# A minibinder against an acyl carrier protein

The target was the acyl carrier protein of Saccharopolyspora erythraea.

Target sequence: MDRKEIFERIEQVLAEQLGIPAEQITEEADLREDLGMDSLDLVELVSALEDEVGMRVEQSQLEGIETVGHVMELTLDLVARLATASAADKPEAAS

Starting binder sequence: PEEGLTARERRELRRERRKPFIIEIYNSLRELLELAKKIPDEEIRERVVSRIEVDLFLLKKFMP

Backbone model:
């Protein structure tokens, strides 16, 4: 839930699924130019984060995503949206 | 061969090699989007359309 946990999860996906050395994974690293991701890698990363959080991204949240730091901000926004949805009198009683 | 390439150059080559496949997937998702817009159940339609639109946006974002 905190920023460091989110960064570690992103790093784990990038390293394990995409084979990117952890030393190249910094918040300033450009996903495309520095890490060599293509569009499929990006789809997989976003999908993995959606599954971890349990919230779907909206297309508008994806504008300007270029760096690992931007992905961290996206994930923080998903977590905040989940917390707001839970507080909006829709308890997770059974579903 | 990739001998003598930097890590950056290898990543660029991987990206070029996969580009035609990414374009094929993008075009297939566009066709699926048009079919998904015809789903009569509004709740299901919105979920499916929204998912496909996110994937199309991501695929297009890293295409040249």
């Amino acid at each position: 839930m905190d920023r460091k946990e989110i960064f570690e999860r992103i790093e784990q996906v990038l390293a394990e699924q995409l084979g990117i050395p952890a030393e190249q994974i910094t918040e300033e690293a450009d996903l495309r130019e520095d890490l060599g991701m293509d569009s499929l890698d990006l789809v997989e990363l976003v999908s993995a984060l959606e599954d971890e959080v349990g919230m779907r991204v909206e297309q508008s949240q994806l504008e300007g995503i270029e760096t690992v730091g931007h992905v961290m901000e996206l994930t923080l926004d998903l977590v905040a949206r989940l917390a707001t949805a839970s507080a909006a009198d829709k308890p997770e009683a059974a579903s | 061969p990739e001998e003598g390439l930097t890590a950056r150059e290898r990543r660029e080559l991987r990206r070029e090699r996969r580009k035609p496949f990414i374009i094929e997937i993008y075009n297939s998702l566009r066709e699926l989007l048009e079919l998904a817009k015809k789903i009569p159940d509004e709740e299901i339609r919105e979920r499916v359309v929204s998912r496909i639109e996110v994937d199309l946006f991501l695929l297009k974002k890293f295409m040249p």

All structures and binding effects described here were predicted by computation, not measured.

## The helix 1 arginines and the C-terminal loop

The first candidate combined Ala7Pro, Arg15Ile and Arg47Glu, and was computed to be neutral against the starting design, which remained the baseline. In helix 1, Arg15 had hydrogen-bonded to the backbone of target Arg32, close to that residue's like charge, and rested against target Asp38. Ile15 only grazed target Met37 and Asp38, and binder Arg11 lost its hydrogen bond to target Gln24. In helix 2, Glu47 gained a salt bridge with target Arg56, which may have offset these losses. Position 7 made no lasting contact either way.

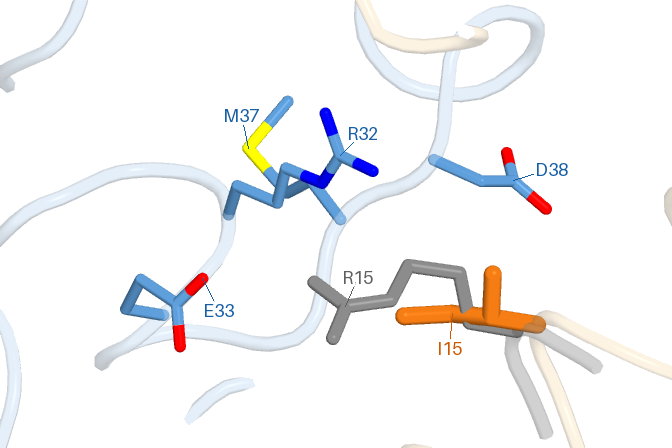
Arg15Ile, with the old side chain in gray, the new one in orange, and target Arg32, Glu33, Met37 and Asp38 in blue. Throughout, dashed lines are the polar contacts of just the one model drawn; a bond that most other predictions lack is treated as absent in the text.

Glu53Asn, in helix 2, was also computed to be neutral and was not kept. Both side chains merely brushed target Gln59, so the glutamate apparently had little to lose.

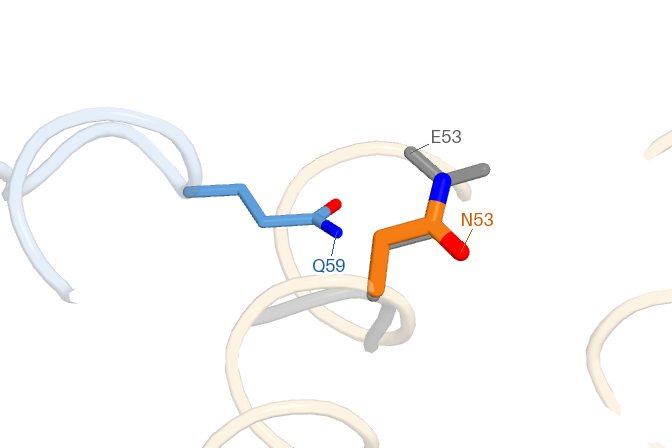
Glu53Asn beside target Gln59.

Together, Arg15Tyr, Glu53Leu and Phe62Tyr were computed to be unfavorable, and the baseline stood. This candidate could not be placed reliably on the target, leaving its contacts unknown. In the baseline, Phe62 reached from the C-terminal loop to lie among target Leu31, Arg32, Met37, Asp38, Ser39 and Leu42. An added hydroxyl might be awkward to bury there, but either of the other edits could have been responsible.

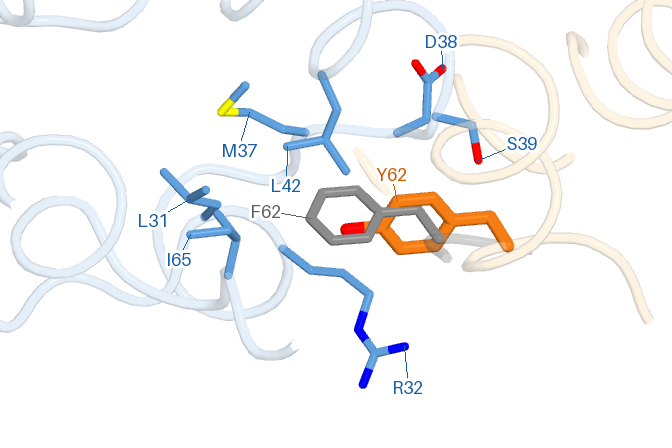
Phe62Tyr among target Leu31, Arg32, Met37, Asp38, Ser39, Leu42 and Ile65.

The next pair, Arg18Leu and Arg47Trp, was computed to be strongly unfavorable and was dropped. Again, no dependable binding arrangement emerged. Arg18 in helix 1 had formed salt bridges with target Asp38 and Asp41 while lying against target Leu40, whereas Arg47 had hardly reached target Arg56. Leucine cannot pair with carboxylates, which makes the loss of Arg18 the likelier cause, although the bulky tryptophan was not tested separately.

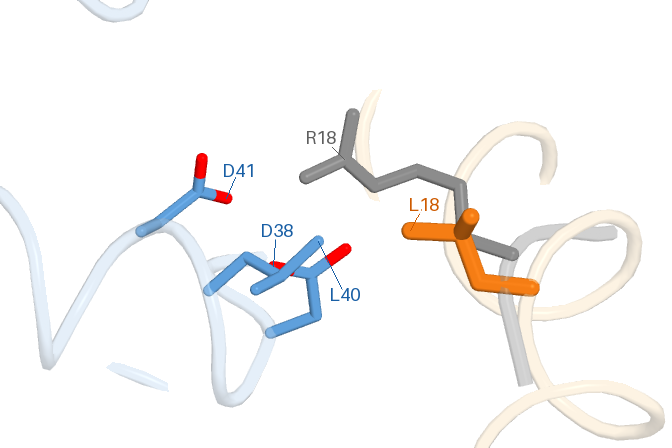
Arg18Leu, with the candidate laid onto the earlier design's pose, near target Asp38, Leu40 and Asp41.

## Helix 2 and the loop beyond it

Arg51Asn with Lys61Arg was computed to make no real difference, and neither was kept. Arg51 had formed a salt bridge with target Glu50 but also pressed against the positively charged target Arg56. The shorter asparagine gave up both the attraction and the probable repulsion, which may have cancelled out. Arg61 preserved the lysine's hydrogen bond to the backbone of target Ile65 and leaned on target Leu42, while binder Phe57 lost contact with target Glu63.

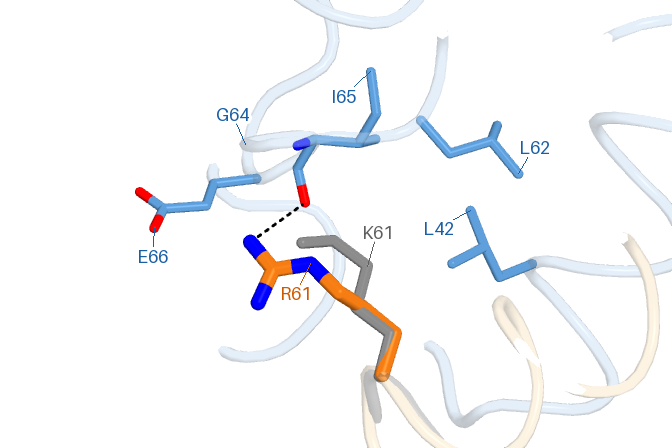
Lys61Arg with target Leu42, Leu62, Gly64, Ile65 and Glu66.

The single edit Asp55Leu was computed to be favorable, and this candidate became the baseline. The contacts did not explain the gain: both side chains only skimmed target Val43, and binder Phe62 lost a backbone hydrogen bond to target Arg32. A plausible inference is that aspartate was costly on this part of helix 2. A carboxylate is hard to strip of water beside a nonpolar residue, and an acidic target would tend to repel it.

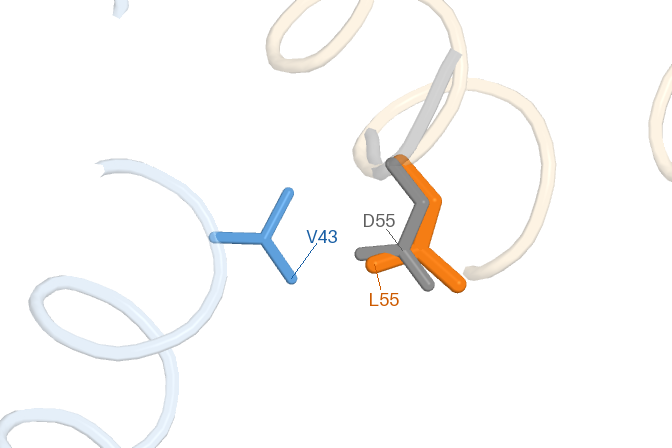
Asp55Leu next to target Val43.

On the new baseline, Glu53Thr was computed to be neutral and was set aside. Like glutamate and asparagine before it, threonine made only glancing contact with target Gln59, consistent with a tolerant position at the rim of the interface.

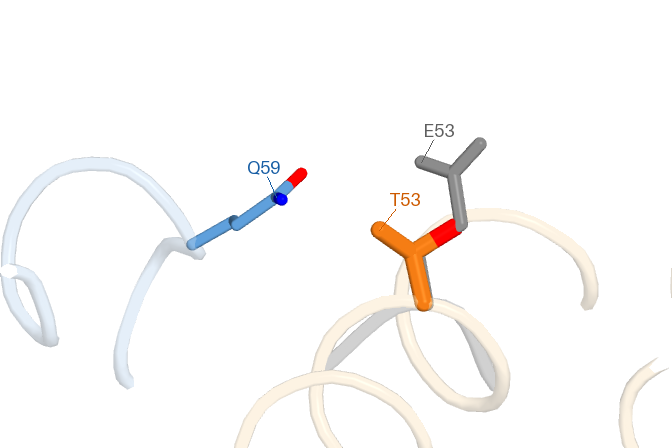
Glu53Thr beside target Gln59.

A candidate carrying Pro1Ser, Glu53Lys and Phe62Trp was computed to be favorable, and all three edits entered the baseline. Trp62 kept the phenylalanine's packing against target Leu31, Arg32, Met37, Asp38 and Leu42, though not Ser39, and its backbone hydrogen bond moved from target Ser39 to Arg32. Binder Val54 gained contact with target Leu62. Position 1 stayed unengaged, and Lys53 still only grazed target Gln59. The larger ring may have filled its site better, or the charge reversal at 53 may have suited the acidic target; neither effect was isolated.

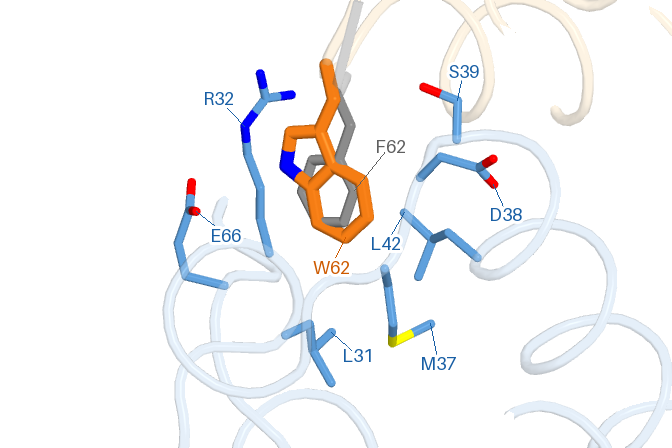
Phe62Trp among target Leu31, Arg32, Met37, Asp38, Ser39, Leu42 and Glu66.

Arg18His and Lys61Ile were computed to be strongly unfavorable as a pair, so the baseline held. His18 still touched target Leu40 and hydrogen-bonded to target Asp38, but the salt bridges to Asp38 and Asp41 were gone, as expected for a shorter, mostly uncharged side chain. Ile61 retained contact with target Leu42 while losing the lysine's hydrogen bond to the backbone of target Ile65 and its salt bridge with target Glu66. Binder Val54 and Trp62 also lost their newly gained contacts. Removing either positive charge could have contributed.

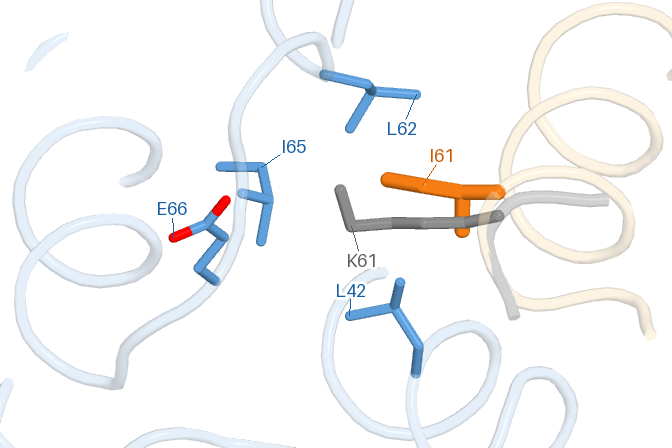
Lys61Ile with target Leu42, Leu62, Ile65 and Glu66.

## Along helix 1

The effect of Lys38Ser was computed to be negligible, and the lysine stayed. Neither residue at this position, far along helix 1, engaged the target in a lasting way. Evidently not every positive charge on the binder mattered.

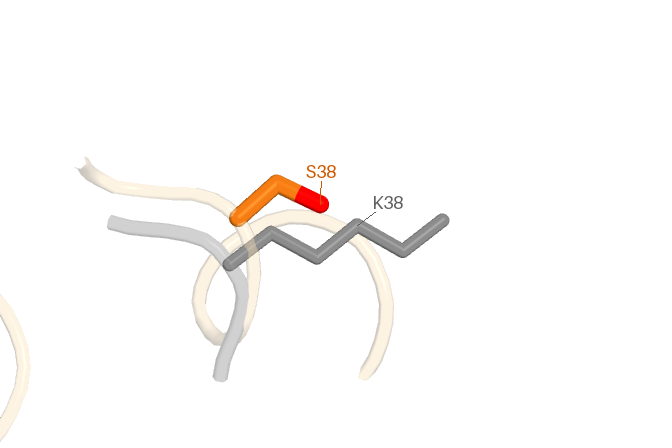
Lys38Ser, with no target residue near enough to be drawn.

Phe21Asp was likewise computed to be neutral and was not carried forward. The phenylalanine had rested on target Leu40, whereas the aspartate found no regular partner, and binder Val54 lost its contact with target Leu62. These contacts seem to have been dispensable, since touching the target does not always mean contributing much.

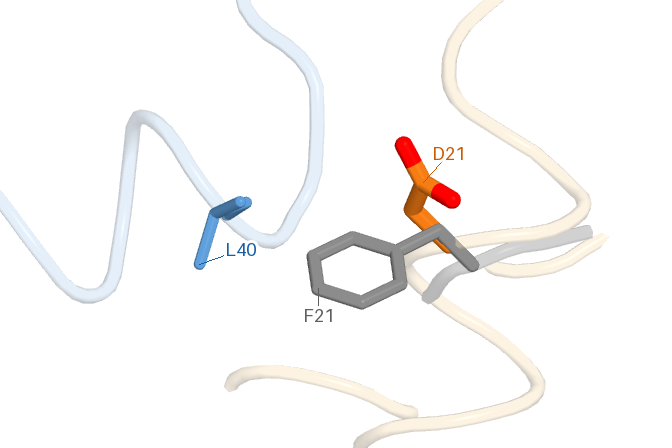
Phe21Asp near target Leu40.

Next came Arg15Lys with Glu24Arg, which was computed to be favorable and became the baseline. In the preceding baseline, Arg15 had simply lain against target Asp38. Lys15 instead hydrogen-bonded to the backbone of target Arg32 and settled against target Gly36 and Met37, although binder Trp62 lost its own bond to Arg32 and binder Val54 left target Leu62. Position 24 had no persistent contact before or after. Lysine may have fitted this target loop better, or Arg24 may have added long-range attraction to the acidic surface.

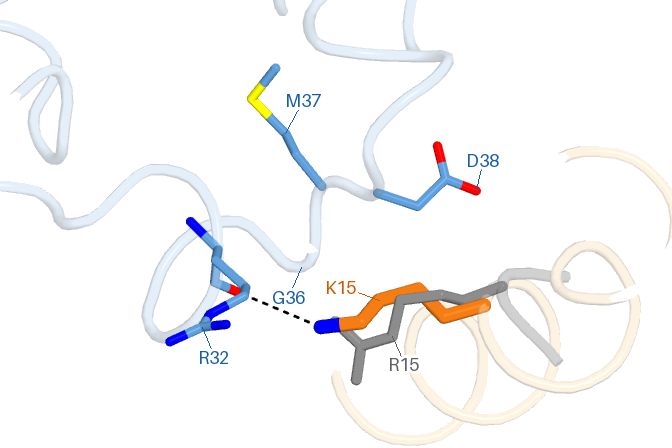
Arg15Lys with target Arg32, Gly36, Met37 and Asp38.

Combining Arg14Ser and Lys15Leu was computed to be strongly unfavorable, and both were discarded. Serine replaced the salt bridge from Arg14 to target Asp41 with nothing, and Leu15 traded the lysine's hydrogen bond and loop contacts for packing against target Asp38. Binder Arg8 and Arg11 also lost hydrogen bonds to the backbones of target Glu33 and Leu35, respectively. Since an earlier candidate had tolerated isoleucine at 15, the loss of Arg14 is the stronger suspect, though that comparison involved a different background.

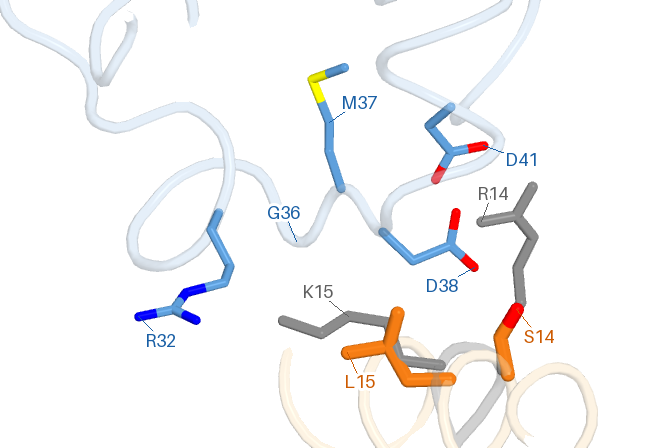
Lys15Leu and Arg14Ser with target Arg32, Gly36, Met37, Asp38 and Asp41.

## The contact faces of both helices

Phe57Thr, in helix 2, was computed to be neutral, leaving the baseline unchanged. The ring had covered target Gln59, Leu62 and Glu63. Threonine no longer reached Glu63 but kept the other contacts and added a hydrogen bond to Gln59, which may have compensated for its smaller surface.

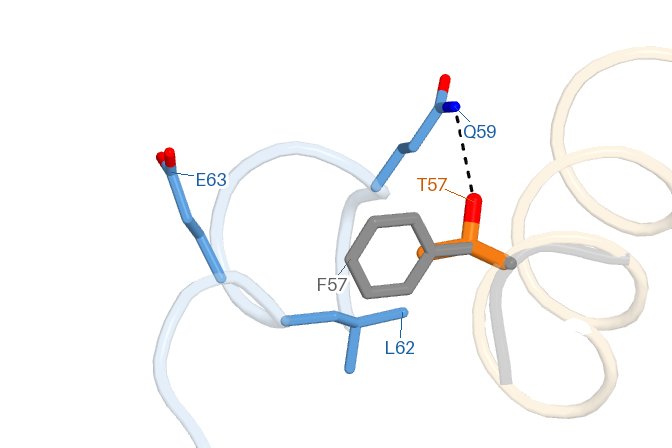
Phe57Thr against target Gln59, Leu62 and Glu63.

When Arg18His was paired with Leu58Ile, the result was computed to be strongly unfavorable and was not kept. In helix 2, Ile58 retained the leucine's contacts with target Leu42, Val43, Val46 and Leu62 and added a backbone hydrogen bond to target Ser39. His18 again lacked the salt bridges to target Asp38 and Asp41, and binder Lys15 slipped off target Gly36 and Met37. The repeated pattern points to position 18, without excluding a cost from isoleucine's different branching.

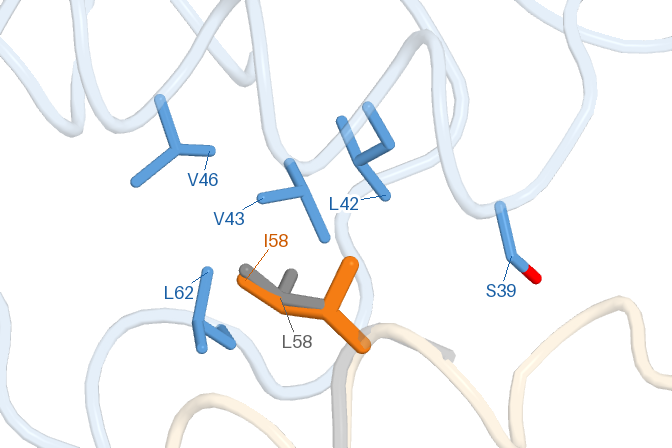
Leu58Ile among target Ser39, Leu42, Val43, Val46 and Leu62.

Arg14Tyr, Lys15Phe and Phe57Ser were together computed to be strongly unfavorable, and the baseline remained. Tyr14 only brushed target Asp38 and Asp41, with no salt bridge. Phe15 lay against Asp38 but could not donate the lysine's hydrogen bond to target Arg32, and binder Arg8 and Arg11 again lost bonds to the target backbone. Ser57 hydrogen-bonded to target Gln59 but lacked the packing that threonine had preserved. With losses on both helices, the cost may have been shared.

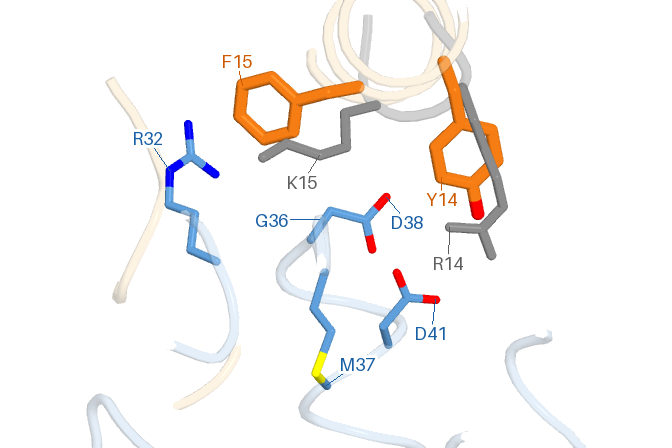
Lys15Phe and Arg14Tyr with target Arg32, Gly36, Met37, Asp38 and Asp41.

On its own, Ile22Met was computed to be unfavorable, so isoleucine stayed at this helix 1 position. Both side chains sat against target Asp38, Ser39 and Leu40. Elsewhere, binder Lys15 lost contact with target Met37 and binder Leu58 gained a backbone hydrogen bond to target Ser39. These small shifts offered no clear explanation. Perhaps the compact, branched isoleucine fitted better than a flexible methionine, which gives up more freedom when held in place.

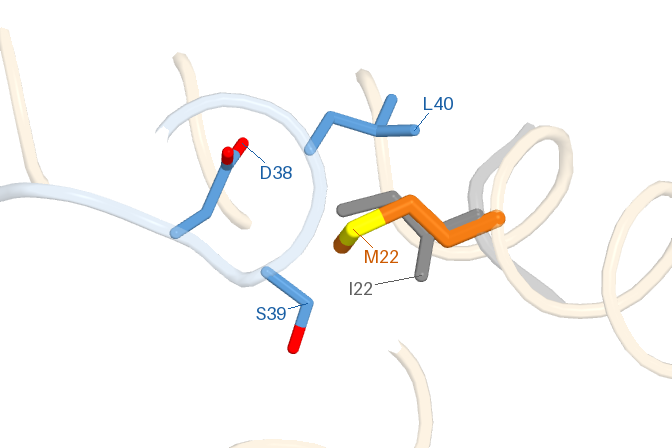
Ile22Met against target Asp38, Ser39 and Leu40.

Leu58Arg was computed to be strongly unfavorable and was dropped. Leucine had occupied the hydrophobic patch formed by target Leu42, Val43, Val46 and Leu62, and with arginine the prediction no longer settled on a trustworthy complex. Because this edit came alone, the effect belonged to position 58. The probable reason is that a long, charged side chain could not be buried among groups that offer it no hydrogen bonds.

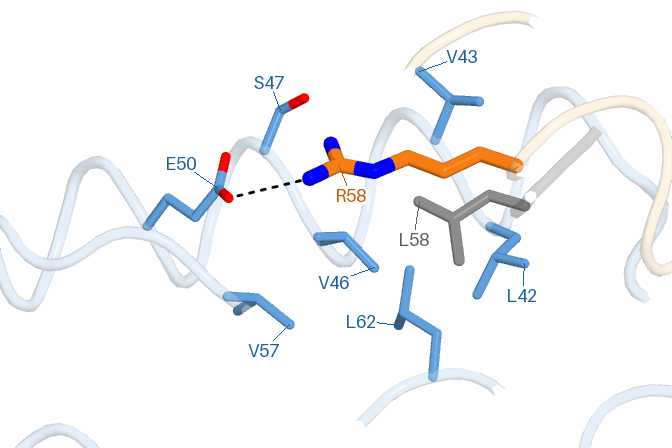
Leu58Arg with target Leu42, Val43, Val46, Ser47, Glu50, Val57 and Leu62.

A candidate with Arg8Tyr and Arg14Tyr, both in helix 1, was computed to be strongly unfavorable and did not replace the baseline. Neither tyrosine held on to the target, so the hydrogen bond from Arg8 to the backbone of target Glu33 and the salt bridge from Arg14 to target Asp41 disappeared. Binder Lys15 gained a hydrogen bond to the backbone of target Gly36 but left target Met37, and binder Arg11 stopped resting on Gly36. Every candidate lacking Arg14 had fared very poorly, which suggests its salt bridge mattered, although it was never edited alone.

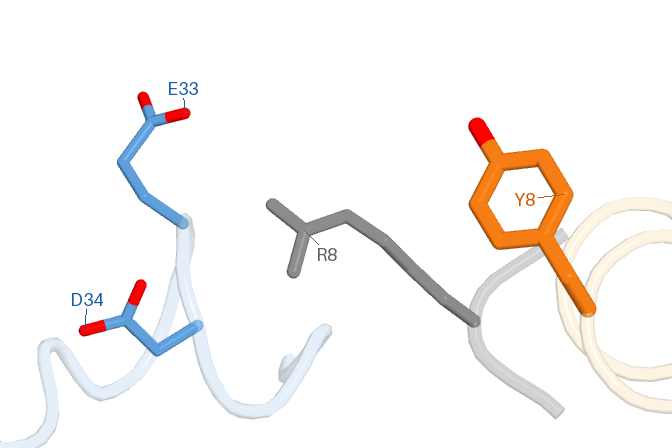
Arg8Tyr near target Glu33 and Asp34.

## The interface as a whole

The best design carried Pro1Ser, Arg15Lys, Glu24Arg, Glu53Lys, Asp55Leu and Phe62Trp. Together these edits were computed to be strongly favorable relative to the start, and the interface was predicted with confidence.

Final binder sequence: SEEGLTARERRELRKERRKPFIIRIYNSLRELLELAKKIPDEEIRERVVSRIKVLLFLLKKWMP

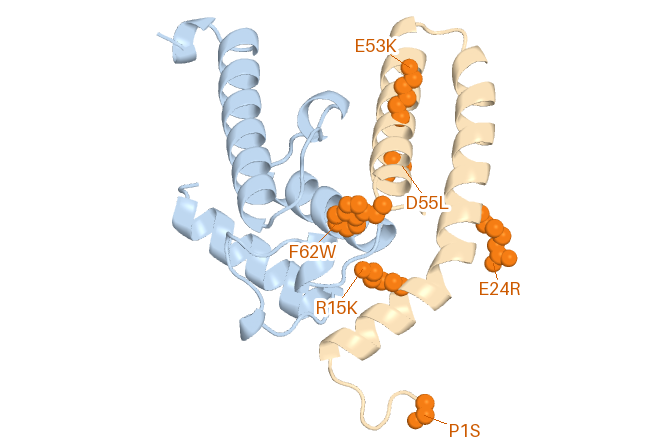
The whole final complex, with the target in pale blue, the binder in pale orange, and side chains that differ from the start as orange spheres.

On helix 1, the predictions favored long, positively charged side chains facing the target's acids: Arg18 paired with target Asp38 and Asp41, and Arg11 and Arg14 also paired with Asp41. Binder Arg8, Arg11 and Lys15 donated hydrogen bonds to the target backbone. On helix 2, Lys61 bonded to the backbone of target Ile65 and paired with target Glu66, and arginine also appeared acceptable at that position.

Between these polar contacts, the predictions favored well-fitted nonpolar side chains: Leu58 on the patch around target Val43 and Val46, Leu59 beside it, leucine over aspartate at 55, and isoleucine over methionine at 22. A large aromatic at binder position 62 lay against target Leu31, Met37 and Leu42, although tryptophan, like Lys15, was only introduced alongside other edits. Binder positions 21, 38, 53 and 57 tolerated at least some change.

The clearest things to avoid, by these predictions, were a charged residue such as arginine at binder position 58, an acid at 55, methionine at 22, and combinations of edits that removed Arg14 or Arg18 from the target's aspartates.